Designing a nanobody against an Alphaproteobacteria esterase

This site on an esterase from Alphaproteobacteria poses a mixed chemical problem. Its helices and loops put leucines and alanines beside charged side chains and exposed backbone, so a binder has to cover greasy surface without leaving polar groups buried and unpaired.

The target sequence: MMKNCISQKIIKLGQDVIKDFFLTLRNKLGLAPRPVLNSVPVLIDFTEKQSAYVSQVTLFGYIKTRAGTSWPKLFEDDTYLISLRTARSHFFAACVADLSIFIAARMFTGARLSADQAVRLAVHIAESVLLNHQQDDIDPSAFVDIVHRTRQRAEVMAWEEAATTALAFASSAEAFMKWAPVTDEFKALDEEIMRNSLHLRWIGIRRDIKETLNVEQLLPDLAALAAPSDRSGNSGA

The starting binder, a nanobody (VHH): QLQLVESGGGLVQAGGSMRLSCAASRNIASIPMGWHRQAPGKQRELVAKIINKNTNYADSVKGRFTISRDNTKNTVYLQMNSLKVEDTAVYYCAADAVLSDETYWGQGTQVTVSS

In silico complex, binder last:
């Protein structure tokens, strides 16, 4: 079944590079000052890197655990590897949506955004990250749909509650359950384990944001995004 | 208040090159920036956009035009190569105030490409 060593090496190399990057970052932050989340570009970069980490490590960790000693053979099958890349791409996009909403919820309370501004900030972060990933194995119409659904979720979000709870993190859990390339029987047996492993990673990331988010230093960026210049004589077309 | 001032337009022969500049009156590092153009009798159209580190182009200019910015100078550029007569338009710098769903425009600079 698993015969393509090149595809296995490509996936394993991708896993190892992402895993090593985030392990190194966490170890450095444990020994040195953590990077401060103090501008909107930094929020976008953080959202991208953390969502890549969560989606990769959670998905491949579950598959390796479920396959046991057979996981190398599973990663030799090109058809399975395509399903796995597709699953990672959808799971990544859902992680981006959830984390973008959570960050906007922290800014809603910390910078006293209106609900409409929080919606717009969440969508701006999510869309900015996903633009860097349009070449992934996601149907182009699904990319547009993910951004649209993120907006719909944000428009009905209980922003104050989302800032202090796991409320924002529903779609990544559902994407993990939907897209993981294992049988529905295994998903039914493993649902609690799958959801808990993801939940624990989000707890850690929420703590990192709580400890490194500098709302005061973000205020100039928010003002620039909300208060454009007066344009005399030019209303556009 | 954010003010945008375009410069660098003028006459150029087909096949030539030109660089437009857009000077902003404040820090633009966090603001989605773009270039639009409006040919006579036509609606304004997006030419190029830069959001954070991501760039996007209209199909008609892809491979010929390059958007860039220098955040230390609060300036956005449009490098236009292999210019065609159909590129003749007024070019506008744009800033997206995404939290208020507004787009703010410069005064525009004329680019005329002669055959």
């Amino acid at each position: 079944m698993m015969k393509n060593c090149i595809s296995q090496k490509i996936i394993k190399l991708g896993q190892d590079v992402i895993k090593d990057f985030f392990l190194t970052l966490r170890n450095k932050l444990g020994l040195a000052p953590r990077p401060v989340l103090n501008s909107v570009p930094v929020l976008i970069d953080f959202t991208e890197k953390q969502s890549a980490y969560v989606s990769q490590v959670t998905l491949f960790g579950y598959i390796k655990t479920r396959a046991g000693t057979s996981w190398p053979k599973l990663f030799e099958d090109d058809t399975y590897l395509i399903s796995l890349r597709t699953a990672r791409s959808h799971f990544f996009a859902a992680c981006v949506a959830d984390l973008s909403i959570f960050i906007a919820a922290r800014m809603f309370t910390g910078a006293r955004l209106s609900a409409d501004q929080a919606v717009r900030l969440a969508v701006h972060i999510a869309e900015s990250v996903l633009l860097n990933h349009q070449q992934d194995d996601i149907d182009p119409s699904a990319f547009v749909d993910i951004v649209h659904r993120t907006r719909q979720r944000a428009e009905v979000m209980a922003w104050e509650e989302a800032a202090t709870t796991a409320l924002a993190f529903a779609s990544s859990a559902e994407a993990f359950m939907k897209w993981a390339p294992v049988t529905d029987e295994f998903k039914a047996l493993d649902e609690e384990i799958m959801r808990n492993s993801l939940h624990l990673r989000w707890i850690g990331i929420r703590r990192d944001i709580k400890e490194t988010l500098n709302v005061e230093q973000l205020l100039p960026d928010l003002a620039a995004l909300a208060a454009p210049s007066d344009r005399s004589g030019n209303s556009g077309a | 208040q954010l003010q945008l001032v375009e410069s660098g337009g003028g006459l150029v022969q087909a096949g030539g090159s030109m660089r437009l500049s857009c000077a902003a009156s404040r820090n633009i590092a966090s603001i989605p920036m773009g270039w639009h153009r409006q040919a006579p009798g036509k609606q304004r159209e997006l030419v190029a956009k830069i959001i954070n580190k991501n760039t996007n182009y209209a199909d008609s200019v892809k491979g010929r035009f390059t958007i860039s910015r220098d955040n230390t100078k609060n300036t956005v550029y449009l490098q236009m190569n292999s210019l065609k007569v159909e590129d003749t338009a007024v070019y506008y710098c744009a800033a997206d105030a995404v939290l208020s769903d507004e787009t703010y425009w410069g005064q525009g600079t004329q680019v005329t490409v002669s055959s």

All structures here come from modelling, and the effects on binding are predicted from them, not measured. Residues are numbered sequentially along each chain, not by an antibody scheme. Each mutant is made from and compared with the baseline, the best design so far.

1. What does V98P do in CDR3, where the valine rests against target H124 and L225 and shares a backbone hydrogen bond with L225? Predicted binding is about unchanged, and the baseline keeps valine. Proline touches both residues but, having no backbone NH, loses the bond. Binder Y104 also leaves target S229, while CDR2 gains contacts with target S128 and N132 that may compensate.

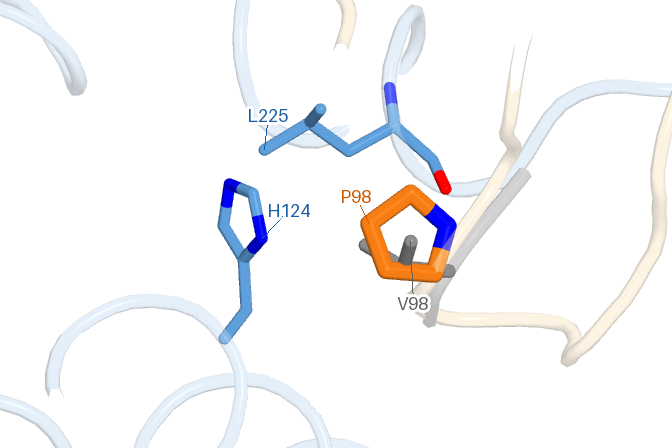
V98P is shown with the old side chain in gray, the new one in orange, and target H124 and L225 in blue. Here and below, any dashes link polar atoms that lie close in one sampled model; some don't hold up in repeat predictions, and the text doesn't count them.

2. How does Y104M fare, replacing a CDR3 tyrosine that lies against target P228 and S229? The mutant is predicted to bind about as well as the baseline and is not kept. Methionine holds on to P228 alone, which suggests that the ring and its S229 contact add little.

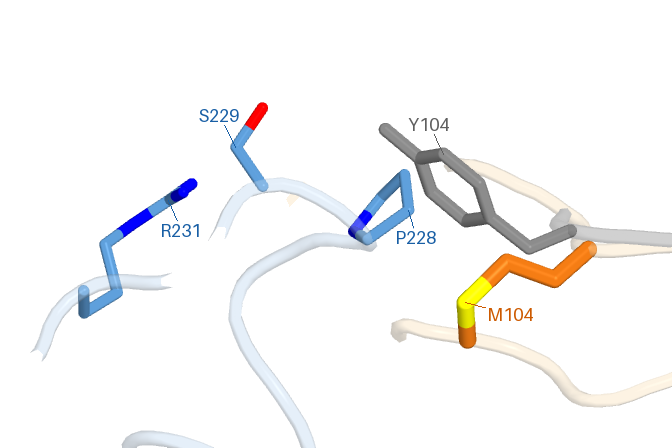
Y104M is shown with target P228, S229 and R231.

3. Binder S100, in CDR3, touches target A226 and hydrogen-bonds to its backbone, so what follows from S100L? Predicted binding is reduced, and serine stays. Leucine still meets A226 but has no hydroxyl to offer its backbone, and the lost bond is the likely cost.

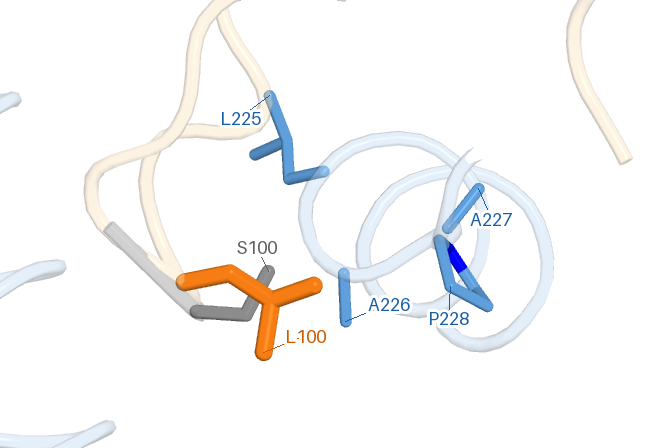
S100L appears beside target L225, A226, A227 and P228.

4. What if S30K, at a CDR1 serine that touches target P41 and hydrogen-bonds to D221, comes with S100A, at the serine bonded to target A226? The pair is predicted to bind far more weakly and is dropped. Lysine makes a salt bridge with D221 but leaves P41, and alanine touches A226 without bonding to it. The binder also shifts, rearranging its CDR2 contacts around target S128 and L131. Losing two short hydroxyl bonds may outweigh the new charge pair, though the blame cannot be divided.

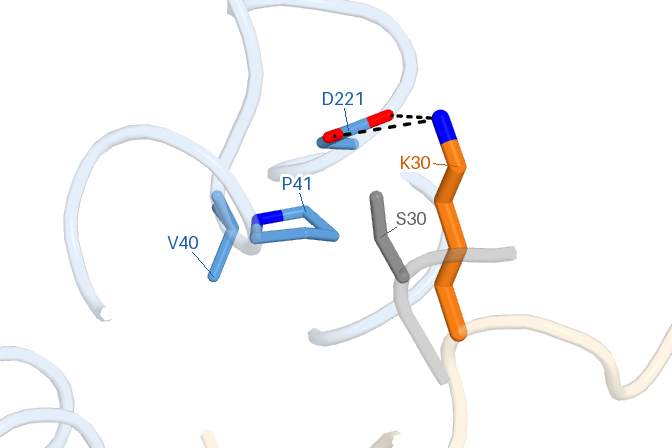
S30K is shown with target V40, P41 and D221.

5. What comes of I31N, where the CDR1 isoleucine leans on target A224? This mutant is predicted to bind more tightly and becomes the baseline. Asparagine hydrogen-bonds to the backbone of A224, probably satisfying a polar group that isoleucine could only cover. Among other adjustments, binder S30 trades target P41 for L225, and the backbone of binder S100 gains a bond to target R120.

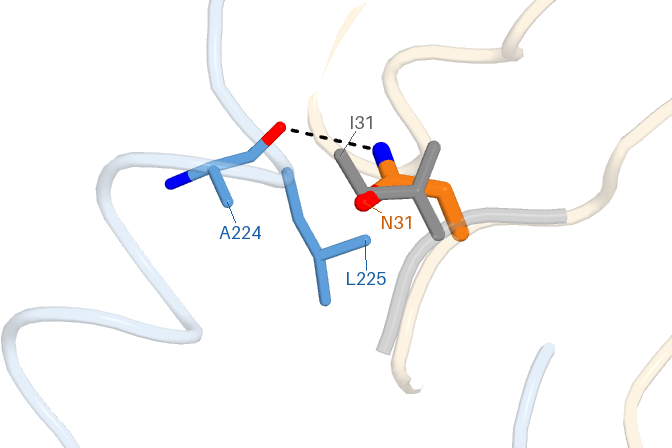
I31N is shown next to target A224 and L225.

6. Does A97L matter, at a CDR3 alanine that only grazes target L225 through P228? Predicted binding stays about level, so the change is not adopted. Leucine settles against target A226 and A227, but binder S30 loses target L225, and CDR2 exchanges target I44 and L131 for P41 and N132. The gains and losses may cancel.

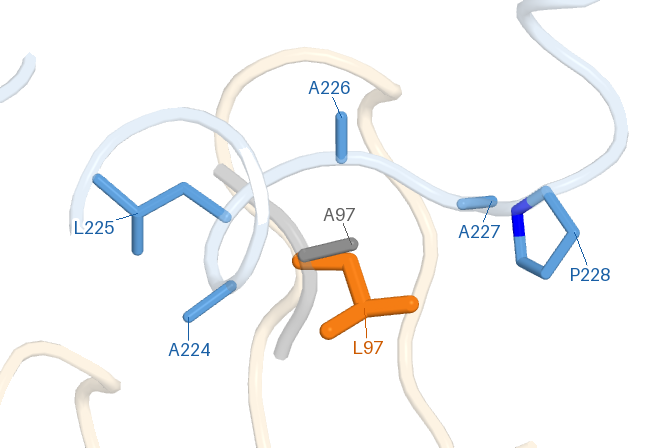
A97L is drawn with target residues A224 through P228.

7. What happens with R26Y, at a CDR1 arginine lying against target A224? There is no appreciable difference in predicted binding, and arginine remains. Tyrosine touches the same alanine, with a few contacts reshuffled elsewhere, so this contact seems not to need a positive charge.

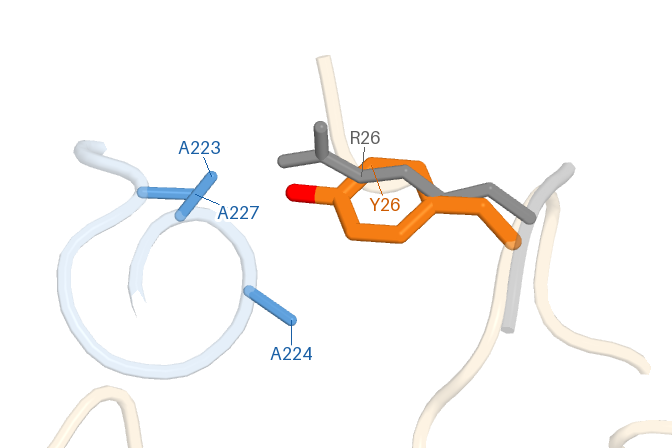
R26Y appears with target A223, A224 and A227.

8. In CDR3, binder D101 forms a salt bridge with target R120, so what does D101Q do? Predicted binding is essentially unchanged, and the baseline keeps aspartate. Glutamine lies against R120 and hydrogen-bonds to it, and binder L99 gains contacts with the same arginine. These neutral interactions apparently stand in for the charge pair.

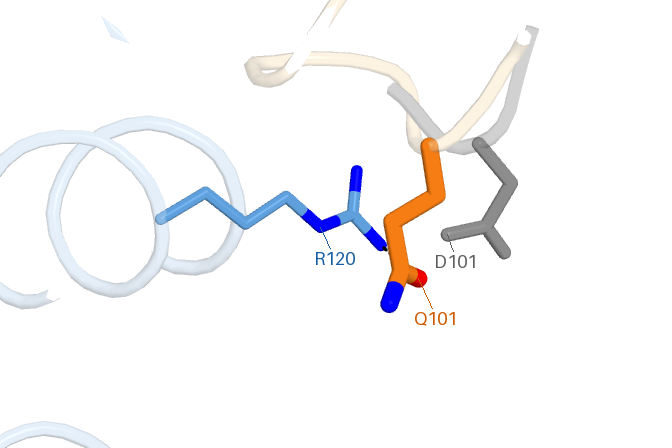
D101Q is shown with target R120.

9. What about D96E, which lengthens a CDR3 residue that has no lasting contact with the target? The mutant is predicted to bind much as before and is set aside. Glutamate only brushes target L225, probably too lightly to matter.

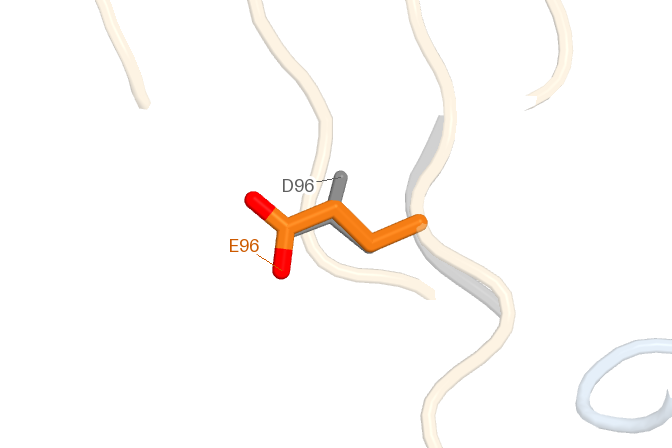
D96E is shown alone, with no target residue near enough to draw.

10. How does the site respond to A29W, at a CDR1 alanine just within reach of target P41? The design is predicted to bind more weakly, so alanine stays. Tryptophan touches target S39, P41 and D221 and hydrogen-bonds to D221. These added contacts do not explain the loss, though fitting so large a ring beside a charged group may carry a cost.

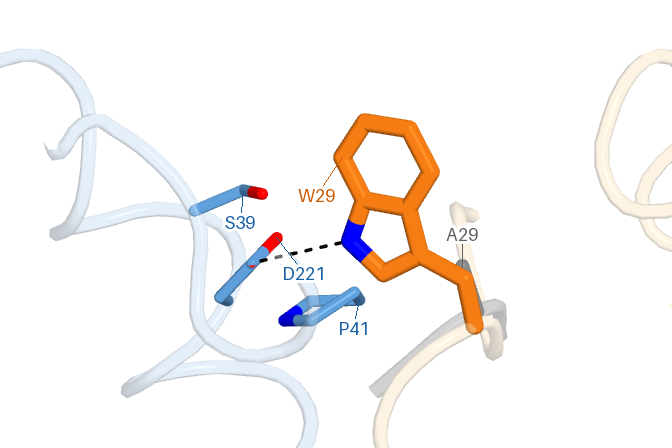
A29W is drawn with target S39, P41 and D221.

11. What does one more carbon do in V98L, at the valine that sits on target H124 and L225 and bonds to the L225 backbone? Predicted binding is greatly reduced, and the change is discarded. The modelling finds no reliable placement for this binder, so there are no new contacts to read. Leucine branches farther from the backbone than valine, a shape that may fit poorly here.

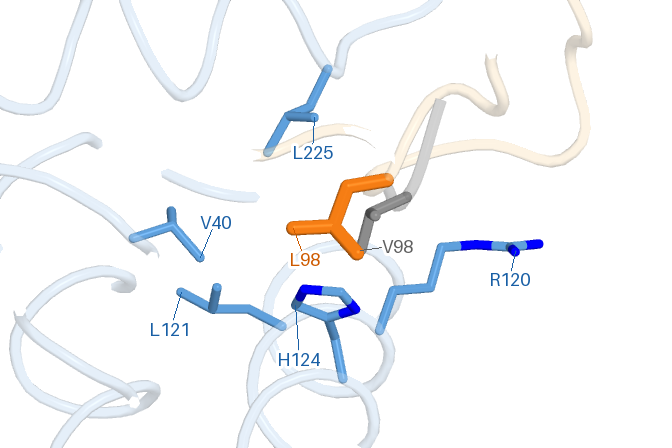
V98L is shown with target V40, R120, L121, H124 and L225.

12. What results from combining T55I, at a CDR2 threonine with no stable target contact, and V98I, at that same valine on target H124 and L225? Predicted binding is improved, and both changes enter the baseline. Binder I98 keeps the valine's contacts and backbone bond, while binder I55 still has no regular partner. Isoleucine may add bulk while preserving valine's branching next to the backbone, but the contacts show no clear cause, and neither change is tested alone.

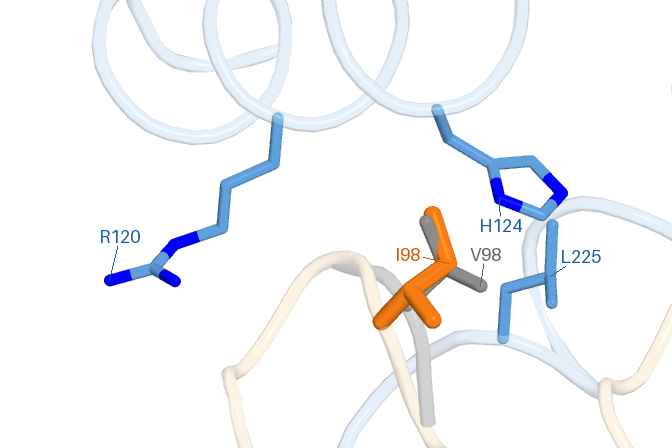
V98I is shown with target R120, H124 and L225.

13. Binder S30 now touches target V40 and hydrogen-bonds to D221, so how does S30L fare? It is predicted to bind far more weakly, and serine is retained. Leucine contacts target P41, D221 and L225 but cannot make the hydrogen bond, while binder P32 and N52 lose target H124 and I44 respectively. A bulky, greasy group against the carboxylate probably leaves it unsatisfied and displaces the neighbours. A need for a small polar residue would also fit the mutant containing S30K.

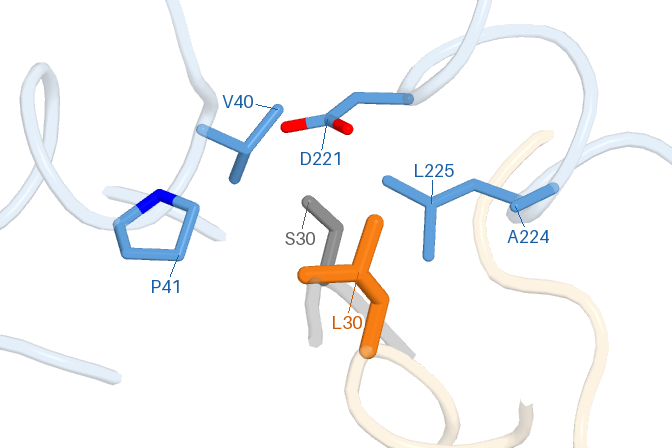
S30L appears with target V40, P41, D221, A224 and L225.

14. What do N31R and S100T do together, when the asparagine bonds to the backbone of target A224 and the serine now bonds to that of target A227? Predicted binding falls sharply, and neither is kept. No trustworthy arrangement of the complex emerges. The long arginine or threonine's extra methyl could upset these close bonds, but their effects cannot be separated.

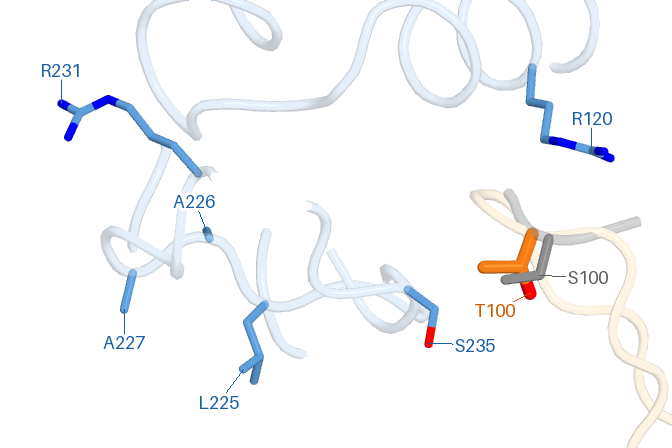
S100T is drawn with nearby target residues, including R120, A226 and A227.

15. What does A97L do on the present baseline, where the alanine touches target A226? This time the mutant is predicted to bind more tightly, and it becomes the baseline. Leucine spans target L225, A226 and A227, and binder L99 gains contact with A226 and a backbone bond to target R120. The salt bridge from binder D101 to R120 is lost, as is a bond from binder Y104 to A226. Since A97L is neutral before T55I and V98I arrive, one or both may position the loop to use the larger side chain.

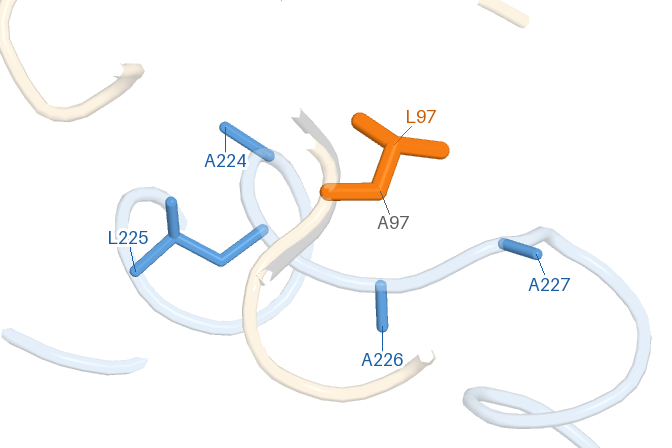
A97L is shown with target A224, L225, A226 and A227.

The best design overall carries I31N, T55I, A97L and V98I. It is predicted to bind far more tightly than the starting nanobody, and its interface is modelled with confidence.

The final sequence: QLQLVESGGGLVQAGGSMRLSCAASRNIASNPMGWHRQAPGKQRELVAKIINKNINYADSVKGRFTISRDNTKNTVYLQMNSLKVEDTAVYYCAADLILSDETYWGQGTQVTVSS

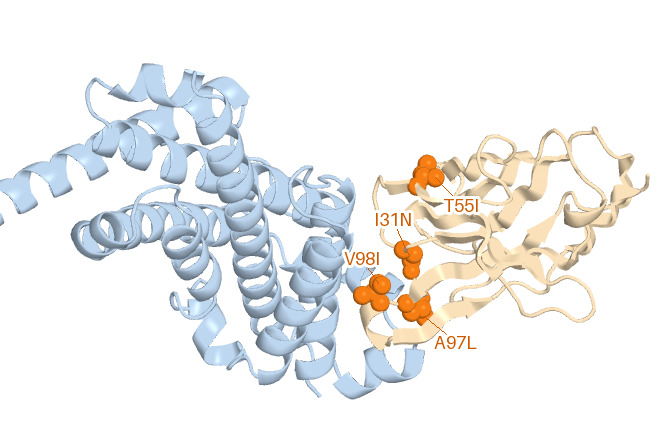
The whole final complex is shown with the target in pale blue, the binder in pale orange, and the side chains that differ from the start as orange spheres.

The predictions favor a hydrophobic CDR3 stretch laid along target L225 to A227. Binder L97 covers those residues, I98 rests on target R120, H124 and L225, and L99, which is never varied, reaches target Q117, L121 and L222. Both I98 and L99 pair their backbones with that of L225. Shape and context count here: position 98 accepts valine, proline or, alongside T55I, isoleucine, but not leucine, and leucine at 97 helps only in the later setting.

Around this core, the predictions favor small polar side chains on the binder: serine at 30 for target D221, asparagine at 31 for the backbone of target A224, and serine at 100 for the backbone near target A227 and for D230. CDR2 adds contacts with target I44, L131 and N132, and a salt bridge from binder K53 to target E48. The changes tried at binder positions 26, 96, 101 and 104 make little predicted difference. The things to avoid are tryptophan at 29, leucine at 98, and bulky replacements for the hydrogen-bonding serines at 30 and 100, even when the larger residue touches more of the target.